Student: The target is a regulatory protein from Bacillales. Its site combines an exposed strand edge, whose backbone needs hydrogen-bond partners, with nonpolar patches bordered by positive charges. How does a 90-residue minibinder satisfy all that at once?

The target sequence is: MTTLKIGHGNIVIAHRVLTIEEAATETVRRIMRKEQDENRLVDGTAGHKTRSLIFMNSGHVVASAIRKKTLIRRLKEKRSGKNKDGNHVDSE

The starting binder is: SLKEEYEKALKKLEKFIEEHEEDFPAFFIQLGKGKPAKIKGLRIVQVGKAYAYLEPGAENTPAFKEFIELVKELAELYNKLEEEAEKASQ

Folding the sequences together gives this model.
């Protein structure tokens, strides 16, 4: 699985995602402003409130209207292909 | 159904990405509304009503034409789904 849906029809390439942070702290918002000033912030919000920042292996940041927790769950599903609800694996 | 066709088109795009992972540097696909802003270090290609954000040089690869066709199909299906959803809410 190689795509991650980030809301409102917007899609990032999943293996290019390094980390996802909530756009809730002053530190993260300062980073967002810096990346925007440097023209490295891609707006993936479709005009909705930014809830998360997706840091890409290219050095760019993609803003998303989807919360970090949801995007992390989607990303794990894309990289794993298992560990769905009801799946039994050796881990507890 | 239209949703099933959209998901099939998305899977075709995902297969393409897996097959070209090392030699086709796709990055971000905007199917939703909004005007793209210029982004340092990225090439933005308009595909119908959609935009693909690519690293420079992707447009010169042999795979570029197939990528654009896959994005076009996906974008057309997404737009039909959005039209259907708008009618259902009226």
């Amino acid at each position: 699985m190689t795509t991650l849906k980030i809301g409102h029809g917007n899609i990032v390439i999943a293996h290019r995602v390094l980390t996802i942070e909530e756009a809730a702290t002053e530190t993260v918002r300062r980073i967002m402003r810096k990346e925007q000033d440097e023209n490295r912030l891609v707006d993936g919000t479709a005009g909705h409130k930014t809830r998360s920042l997706i840091f890409m292996n290219s050095g760019h940041v993609v803003a998303s209207a989807i919360r970090k927790k949801t995007l992390i769950r989607r990303l794990k599903e894309k990289r794993s292909g298992k560990n769905k609800d009801g799946n039994h694996v050796d881990s507890e | 159904s239209l949703k099933e066709e959209y998901e099939k088109a998305l899977k075709k795009l995902e297969k393409f990405i897996e097959e070209h992972e090392e030699d086709f540097p796709a990055f971000f696909i905007q199917l939703g509304k909004g005007k793209p802003a210029k982004i340092k270090g990225l090439r933005i290609v308009q595909v119908g009503k959609a935009y693909a954000y690519l690293e420079p040089g992707a447009e010169n690869t042999p795979a570029f034409k197939e990528f654009i066709e896959l994005v076009k199909e996906l974008a057309e299906l997404y737009n039909k789904l959005e039209e259907e959803a708008e009618k259902a809410s009226q």

Tutor: It begins by pairing its first strand with the target's I11 and I13, while its first helix lies along the target's N-terminus. All structures and binding effects here are computed, not measured. Each step is compared with the best design so far, the reference.

Student: Should the binder replacement L42Y go into affinity maturation?

Tutor: No, it is predicted to undermine binding greatly. Leucine and tyrosine both rest against target H60 from this loop. Farther off, the binder's first helix loses hydrogen bonds to target M1 and T2, but the local contacts don't explain the penalty.

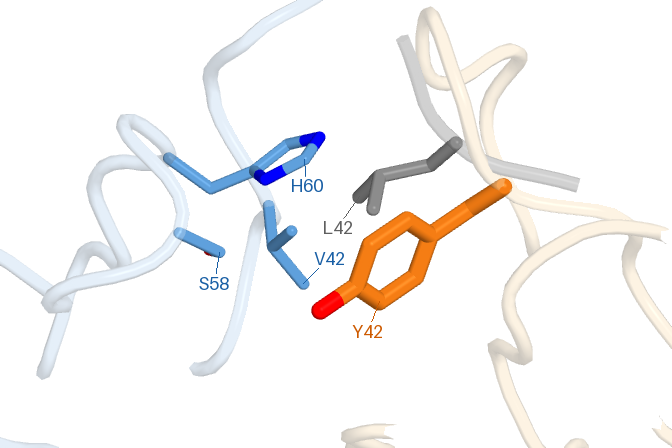
L42Y is shown with the old side chain gray, the new one orange, and target V42, S58 and H60 blue. The close-ups each come from a single predicted structure, whose polar contacts are dashed; the text counts only contacts that most of the models share.

Student: Will the target be bound less tightly after P25S with Q30M?

Tutor: No, more tightly in the prediction, so this becomes the reference. Loop proline 25 only grazes target R16, whereas serine hydrogen-bonds to it. On the first strand, methionine, like glutamine, just brushes target G9 and N10, and now D43 too. Neither replacement can take sole credit.

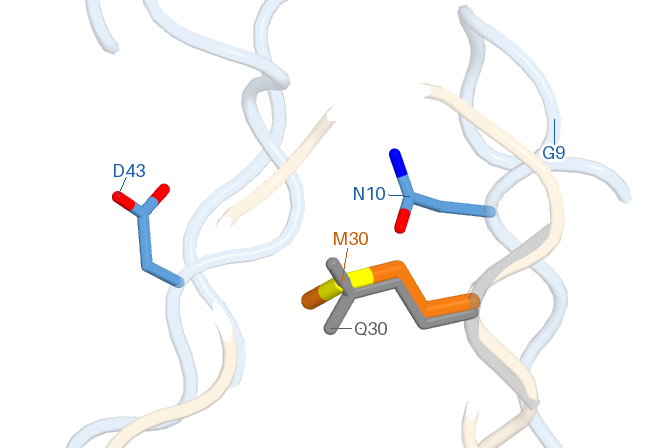
Q30M is shown with target G9, N10 and D43.

Student: Is A26D tolerated without loss of affinity?

Tutor: Yes, and predicted affinity even improves, so it joins the reference. Alanine, on the first strand, holds target R16 only through its backbone. Aspartate forms a salt bridge with that arginine and lies against target S58. Matching the positive charge probably explains the gain.

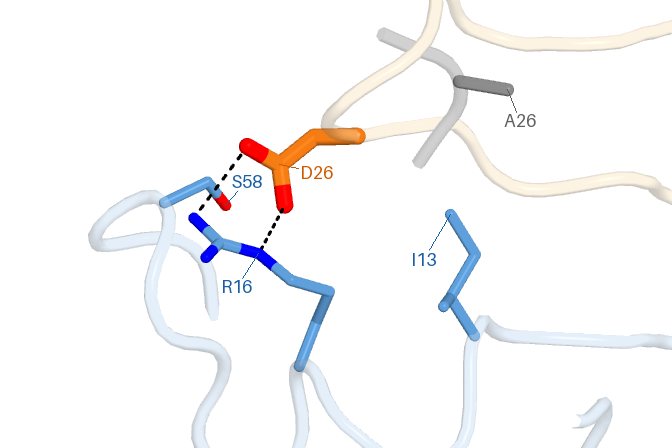
A26D is shown with target I13, R16 and S58.

Student: On this background, does the L42Y variant bind more tightly than the reference?

Tutor: No, modelled binding is essentially unchanged, and leucine stays. Either side chain again meets target H60. A replacement that is costly in the starting design is neutral here, so its effect seems to depend on the surrounding sequence.

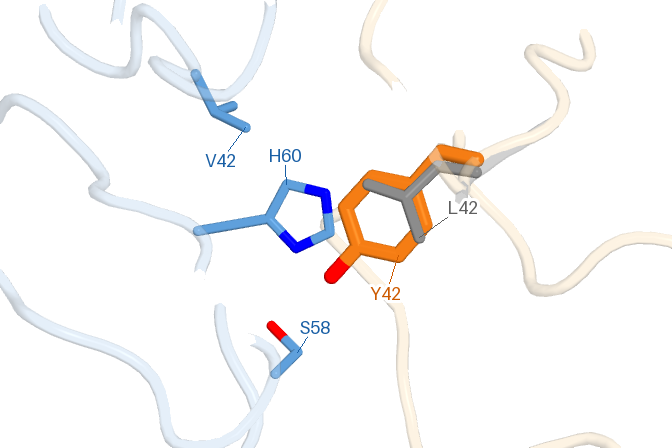
L42Y is shown with target V42, S58 and H60.

Student: Should M30F be carried forward?

Tutor: No, it is expected to undermine binding. In the reference, methionine lies against target N10 and G44, and phenylalanine adds V42. However, the backbone of binder L31 and G32 loses hydrogen bonds to target H8 and N10, bonding to G9 instead. The rigid ring may displace that loop.

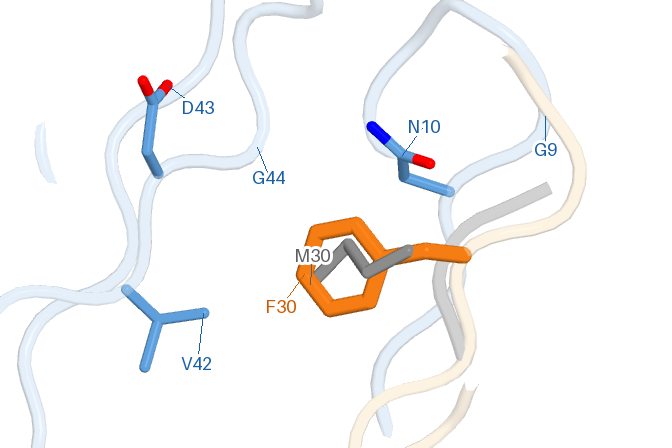
M30F is shown with target G9, N10, V42, D43 and G44.

Student: Will E14K loosen the hold on the target?

Tutor: No, the computed hold is about equally tight, and the reference stands. This first-helix glutamate hydrogen-bonds to target T3 and forms a salt bridge with K78. Lysine gives those up and leans on target M1 and T2, so even an attractive salt bridge can apparently be dispensable.

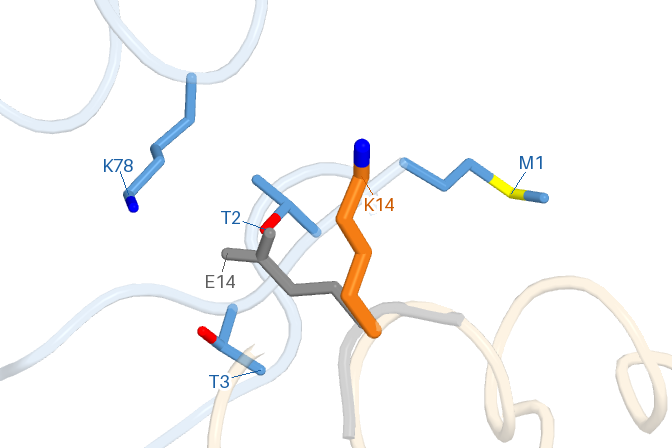
E14K is shown with target M1, T2, T3 and K78.

Student: Is E18N tolerated?

Tutor: Yes, with predicted affinity unchanged, so it isn't adopted. On the first helix, the shorter asparagine loses glutamate's packing against target M1 but still hydrogen-bonds to its backbone. That bond needs no negative charge.

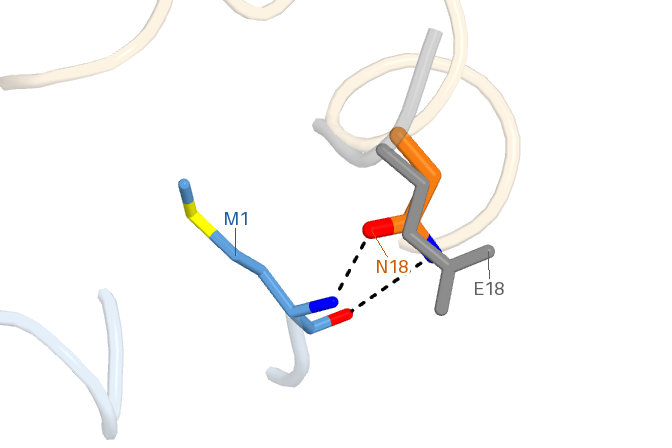
E18N is shown with target M1.

Student: Does the I29F variant bind more tightly than the reference?

Tutor: No, modelled binding is far weaker. This strand position keeps its backbone pairing with target I11, and the ring adds packing there. But binder F28 loses target V42, and the first helix loses contacts with target M1 and T3. Perhaps the extra bulk unseats other parts of the binder.

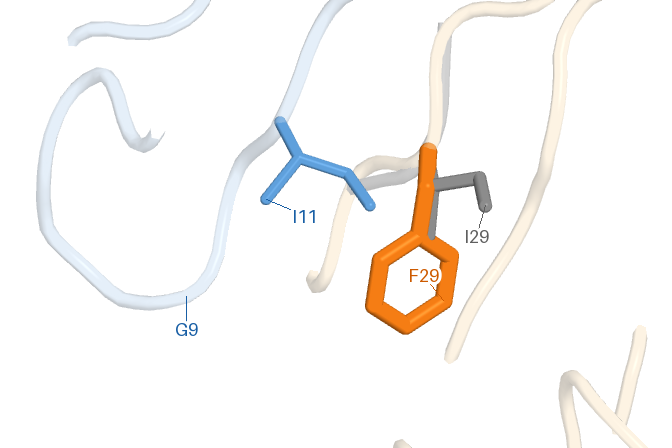
I29F is shown with target G9 and I11.

Student: Should E18Y, F27L and A37E go forward together?

Tutor: Yes, they are predicted to boost binding and make the new reference. Tyrosine 18 still rests on target M1, without glutamate's hydrogen bond. Leucine 27 covers target I13 from the strand, as phenylalanine does, and loop position 37 has no lasting target contact either way. The contacts don't reveal which replacement helps, or why.

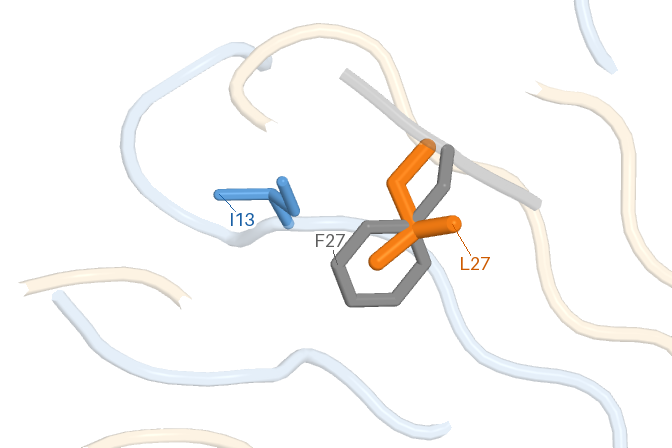
F27L is shown with target I13.

Student: Will the target be bound less tightly after L10S?

Tutor: No, about equally tightly by prediction, and leucine stays. From the first helix it only skims target T3, K5 and I11. Serine still skims T3 and K5, so there seems little to lose.

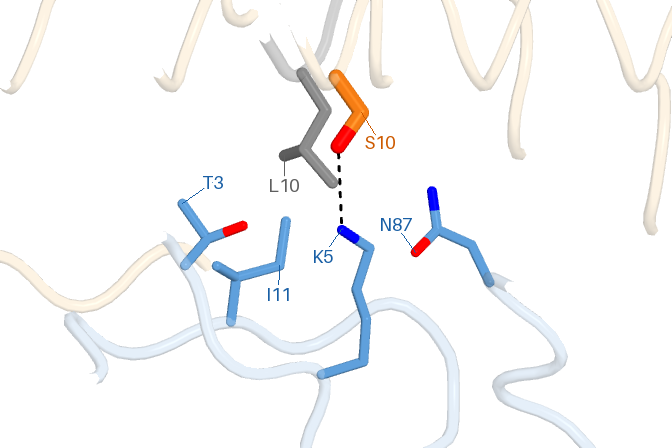
L10S is shown with target T3, K5, I11 and N87.

Student: Are E7Q, K33I and E82N tolerated together?

Tutor: No, much predicted affinity is lost. Neutral glutamine on the first helix gives up the salt bridge to target K5. Loop residue 33, previously just grazing target A46, now meets G9 and N10, while second-helix position 82 stays off the interface. The binder also shifts on the target, making blame hard to assign.

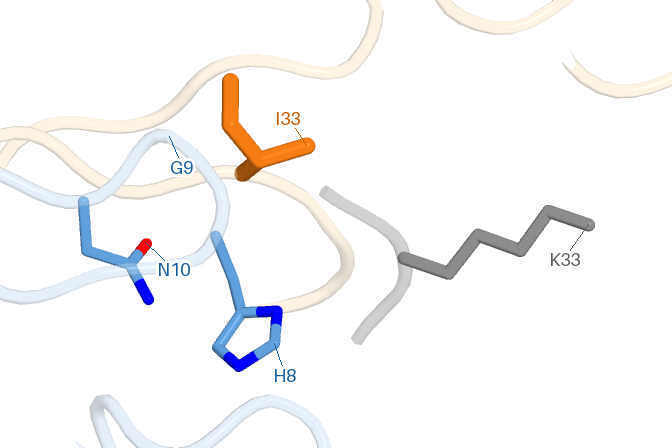
K33I is shown with target H8, G9 and N10, the old binder laid onto the new pose.

Student: Does a variant with E14P, G32D and K38L bind more tightly than the reference?

Tutor: No, computed binding is weaker. Proline loses glutamate's polar bonds to target T3 and K78 and may strain the helix. Aspartate 32 touches target H8 and A46 but loses glycine's backbone bonds to H8 and N10. Loop position 38 hardly reaches target N39 either way. Disturbed backbone geometry is a plausible cause.

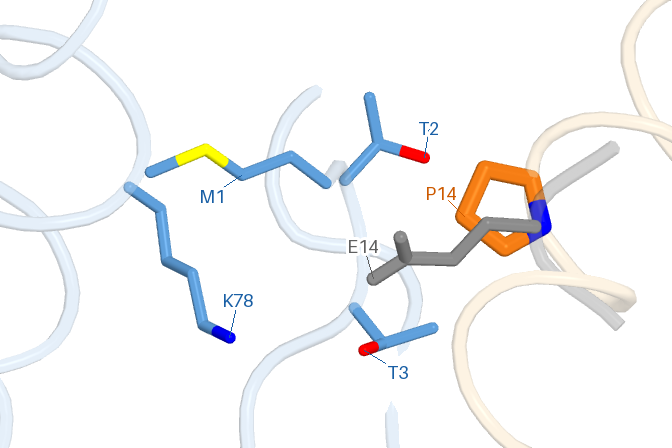
E14P is shown with target M1, T2, T3 and K78.

Student: Should K11E, L27Y and M30P go into affinity maturation?

Tutor: No, they are expected to undermine binding severely. Helix position 11 stays clear of the target. Residue 27 leaves target I13 for M56, H60 and V62, and residue 30 leaves target N10 and G44 for I11. Binder G32 and Y78 lose hydrogen bonds to target H8. Proline may distort the strand, though its effect isn't isolated.

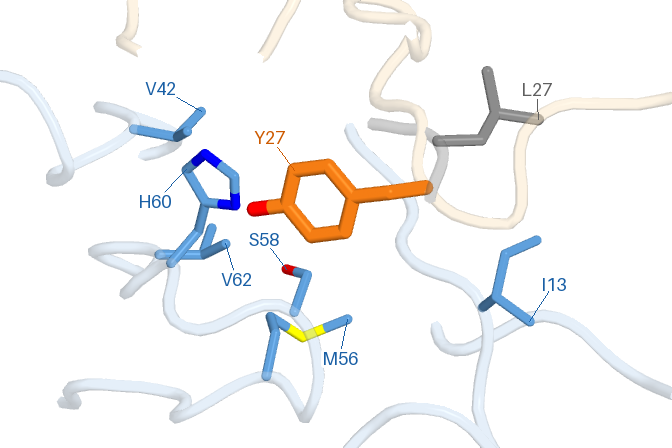
L27Y is shown with target I13, M56, H60 and V62.

Student: Will the target be held less tightly after E7M with Y53F?

Tutor: Yes, less tightly in the model. Methionine trades the salt bridge with target K5 for contact with G86 and N87 in the target's tail. On the binder's third strand, either ring at 53 meets target V42. The lost charge pair is a reasonable suspect, but binder M30 also loses its packing.

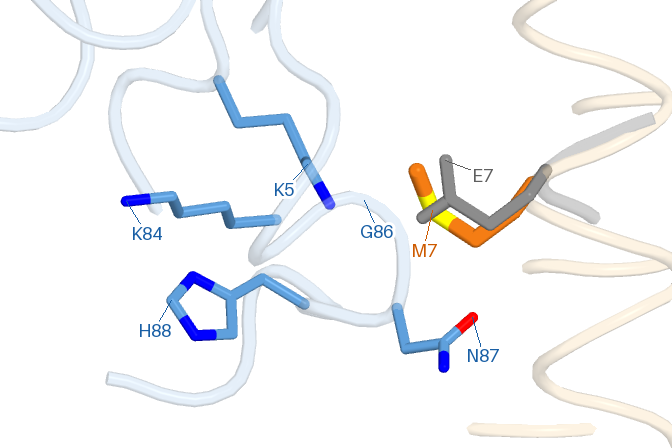
E7M is shown with target K5, G86 and N87.

Student: Can the binder take E14R, L42D and E82D without losing affinity?

Tutor: No, predicted affinity falls sharply. Arginine puts a positive charge near target K78, aspartate 42 swaps packing on target H60 for a hydrogen bond, and position 82 remains uninvolved. Since lysine at 14 is tolerated earlier, repulsion may not be the whole story; stripping water from aspartate 42 could also be costly.

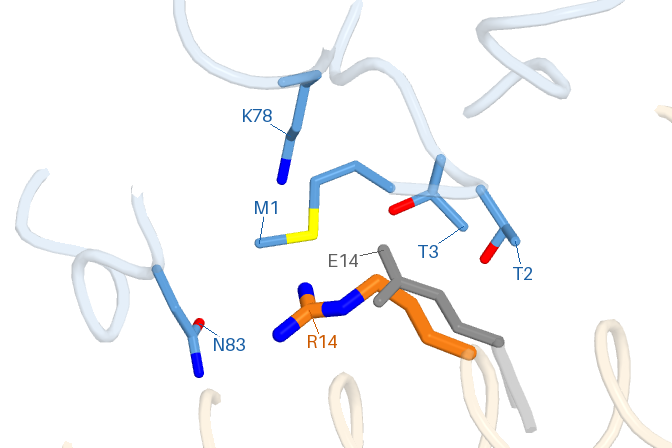
E14R is shown with target M1, T2, T3 and K78.

Student: Does combining M30F, I39S and K40G give tighter binding than the reference?

Tutor: No, modelled binding is much weaker. Phenylalanine adds contact with target V42 and D43, but binder L31 and G32 again lose backbone bonds, as with M30F alone. In the loop, serine 39 loses isoleucine's contact with target V42. Glycine 40 keeps the backbone bonds to target N39 and H60 but lacks lysine's packing. Each could contribute.

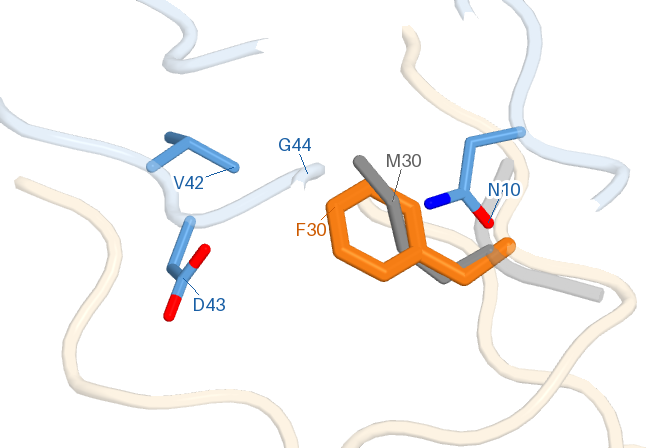
M30F is shown with target N10, V42, D43 and G44.

Student: Should E14L, K40S and E82S be adopted?

Tutor: No, they are predicted to weaken binding greatly. Leucine lies along the target's N-terminus without glutamate's polar bonds to target T3 and K78. Serine 40 preserves the contacts with target N39 and H60 and removes a like charge near R40, while position 82 still has no stable partner. These changes don't readily explain so large a loss.

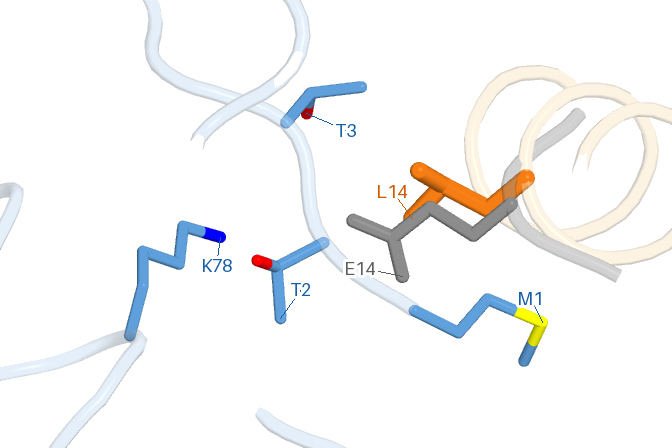
E14L is shown with target M1, T2, T3 and K78.

Student: Will the target be bound less tightly after K3G, L27I and E82L?

Tutor: No, about equally tightly by prediction, so the reference stands. Helix positions 3 and 82 have no persistent target contact before or after. Isoleucine covers target I13 as leucine does, suggesting that either aliphatic shape fits.

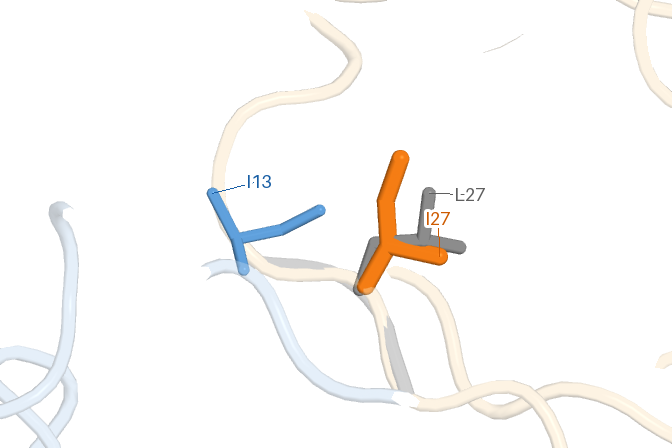
L27I is shown with target I13.

Student: Which design is best overall?

Tutor: The one carrying E18Y, P25S, A26D, F27L, Q30M and A37E. It is predicted to bind far better than the start, with a confidently modelled interface.

Its sequence is: SLKEEYEKALKKLEKFIYEHEEDFSDLFIMLGKGKPEKIKGLRIVQVGKAYAYLEPGAENTPAFKEFIELVKELAELYNKLEEEAEKASQ

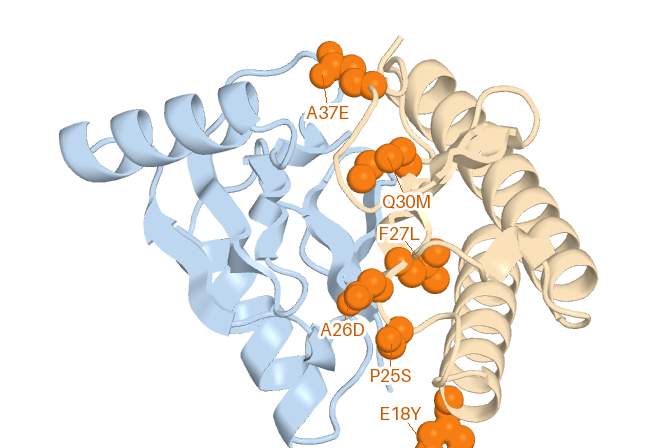
The final complex has the target pale blue, the binder pale orange, and side chains that differ from the start as orange spheres.

Student: So what does this target want from a binder?

Tutor: The predictions favor a strand and loop that satisfy its exposed edge: binder I29 pairs with target I11, while the backbone of binder L31 and G32 bonds to target H8 and N10. Binder Y78 adds hydrogen bonds to the target backbone at H8 and G9.

They also favor acids facing the target's R16 and K5. Binder D26 has the clearest support, with S25 bonding alongside it; the case for binder E7 rests on combined replacements. Nonpolar groups complete the fit: leucine or isoleucine at binder 27 against target I13, binder F28 against target M56 and V62, flexible binder M30 over target N10 and G44, binder I39 and Y53 against target V42, and binder L42 against target H60.

Binder positions 10, 14 and 18 each accept at least some change. The predictions argue against phenylalanine at 29 or 30 and, less certainly, against proline in the contacting helix or strand, replacing G32, removing the charge at 7, or making 39 and 42 polar. They favor side chains that fit without disturbing the backbone bonds and packing around them.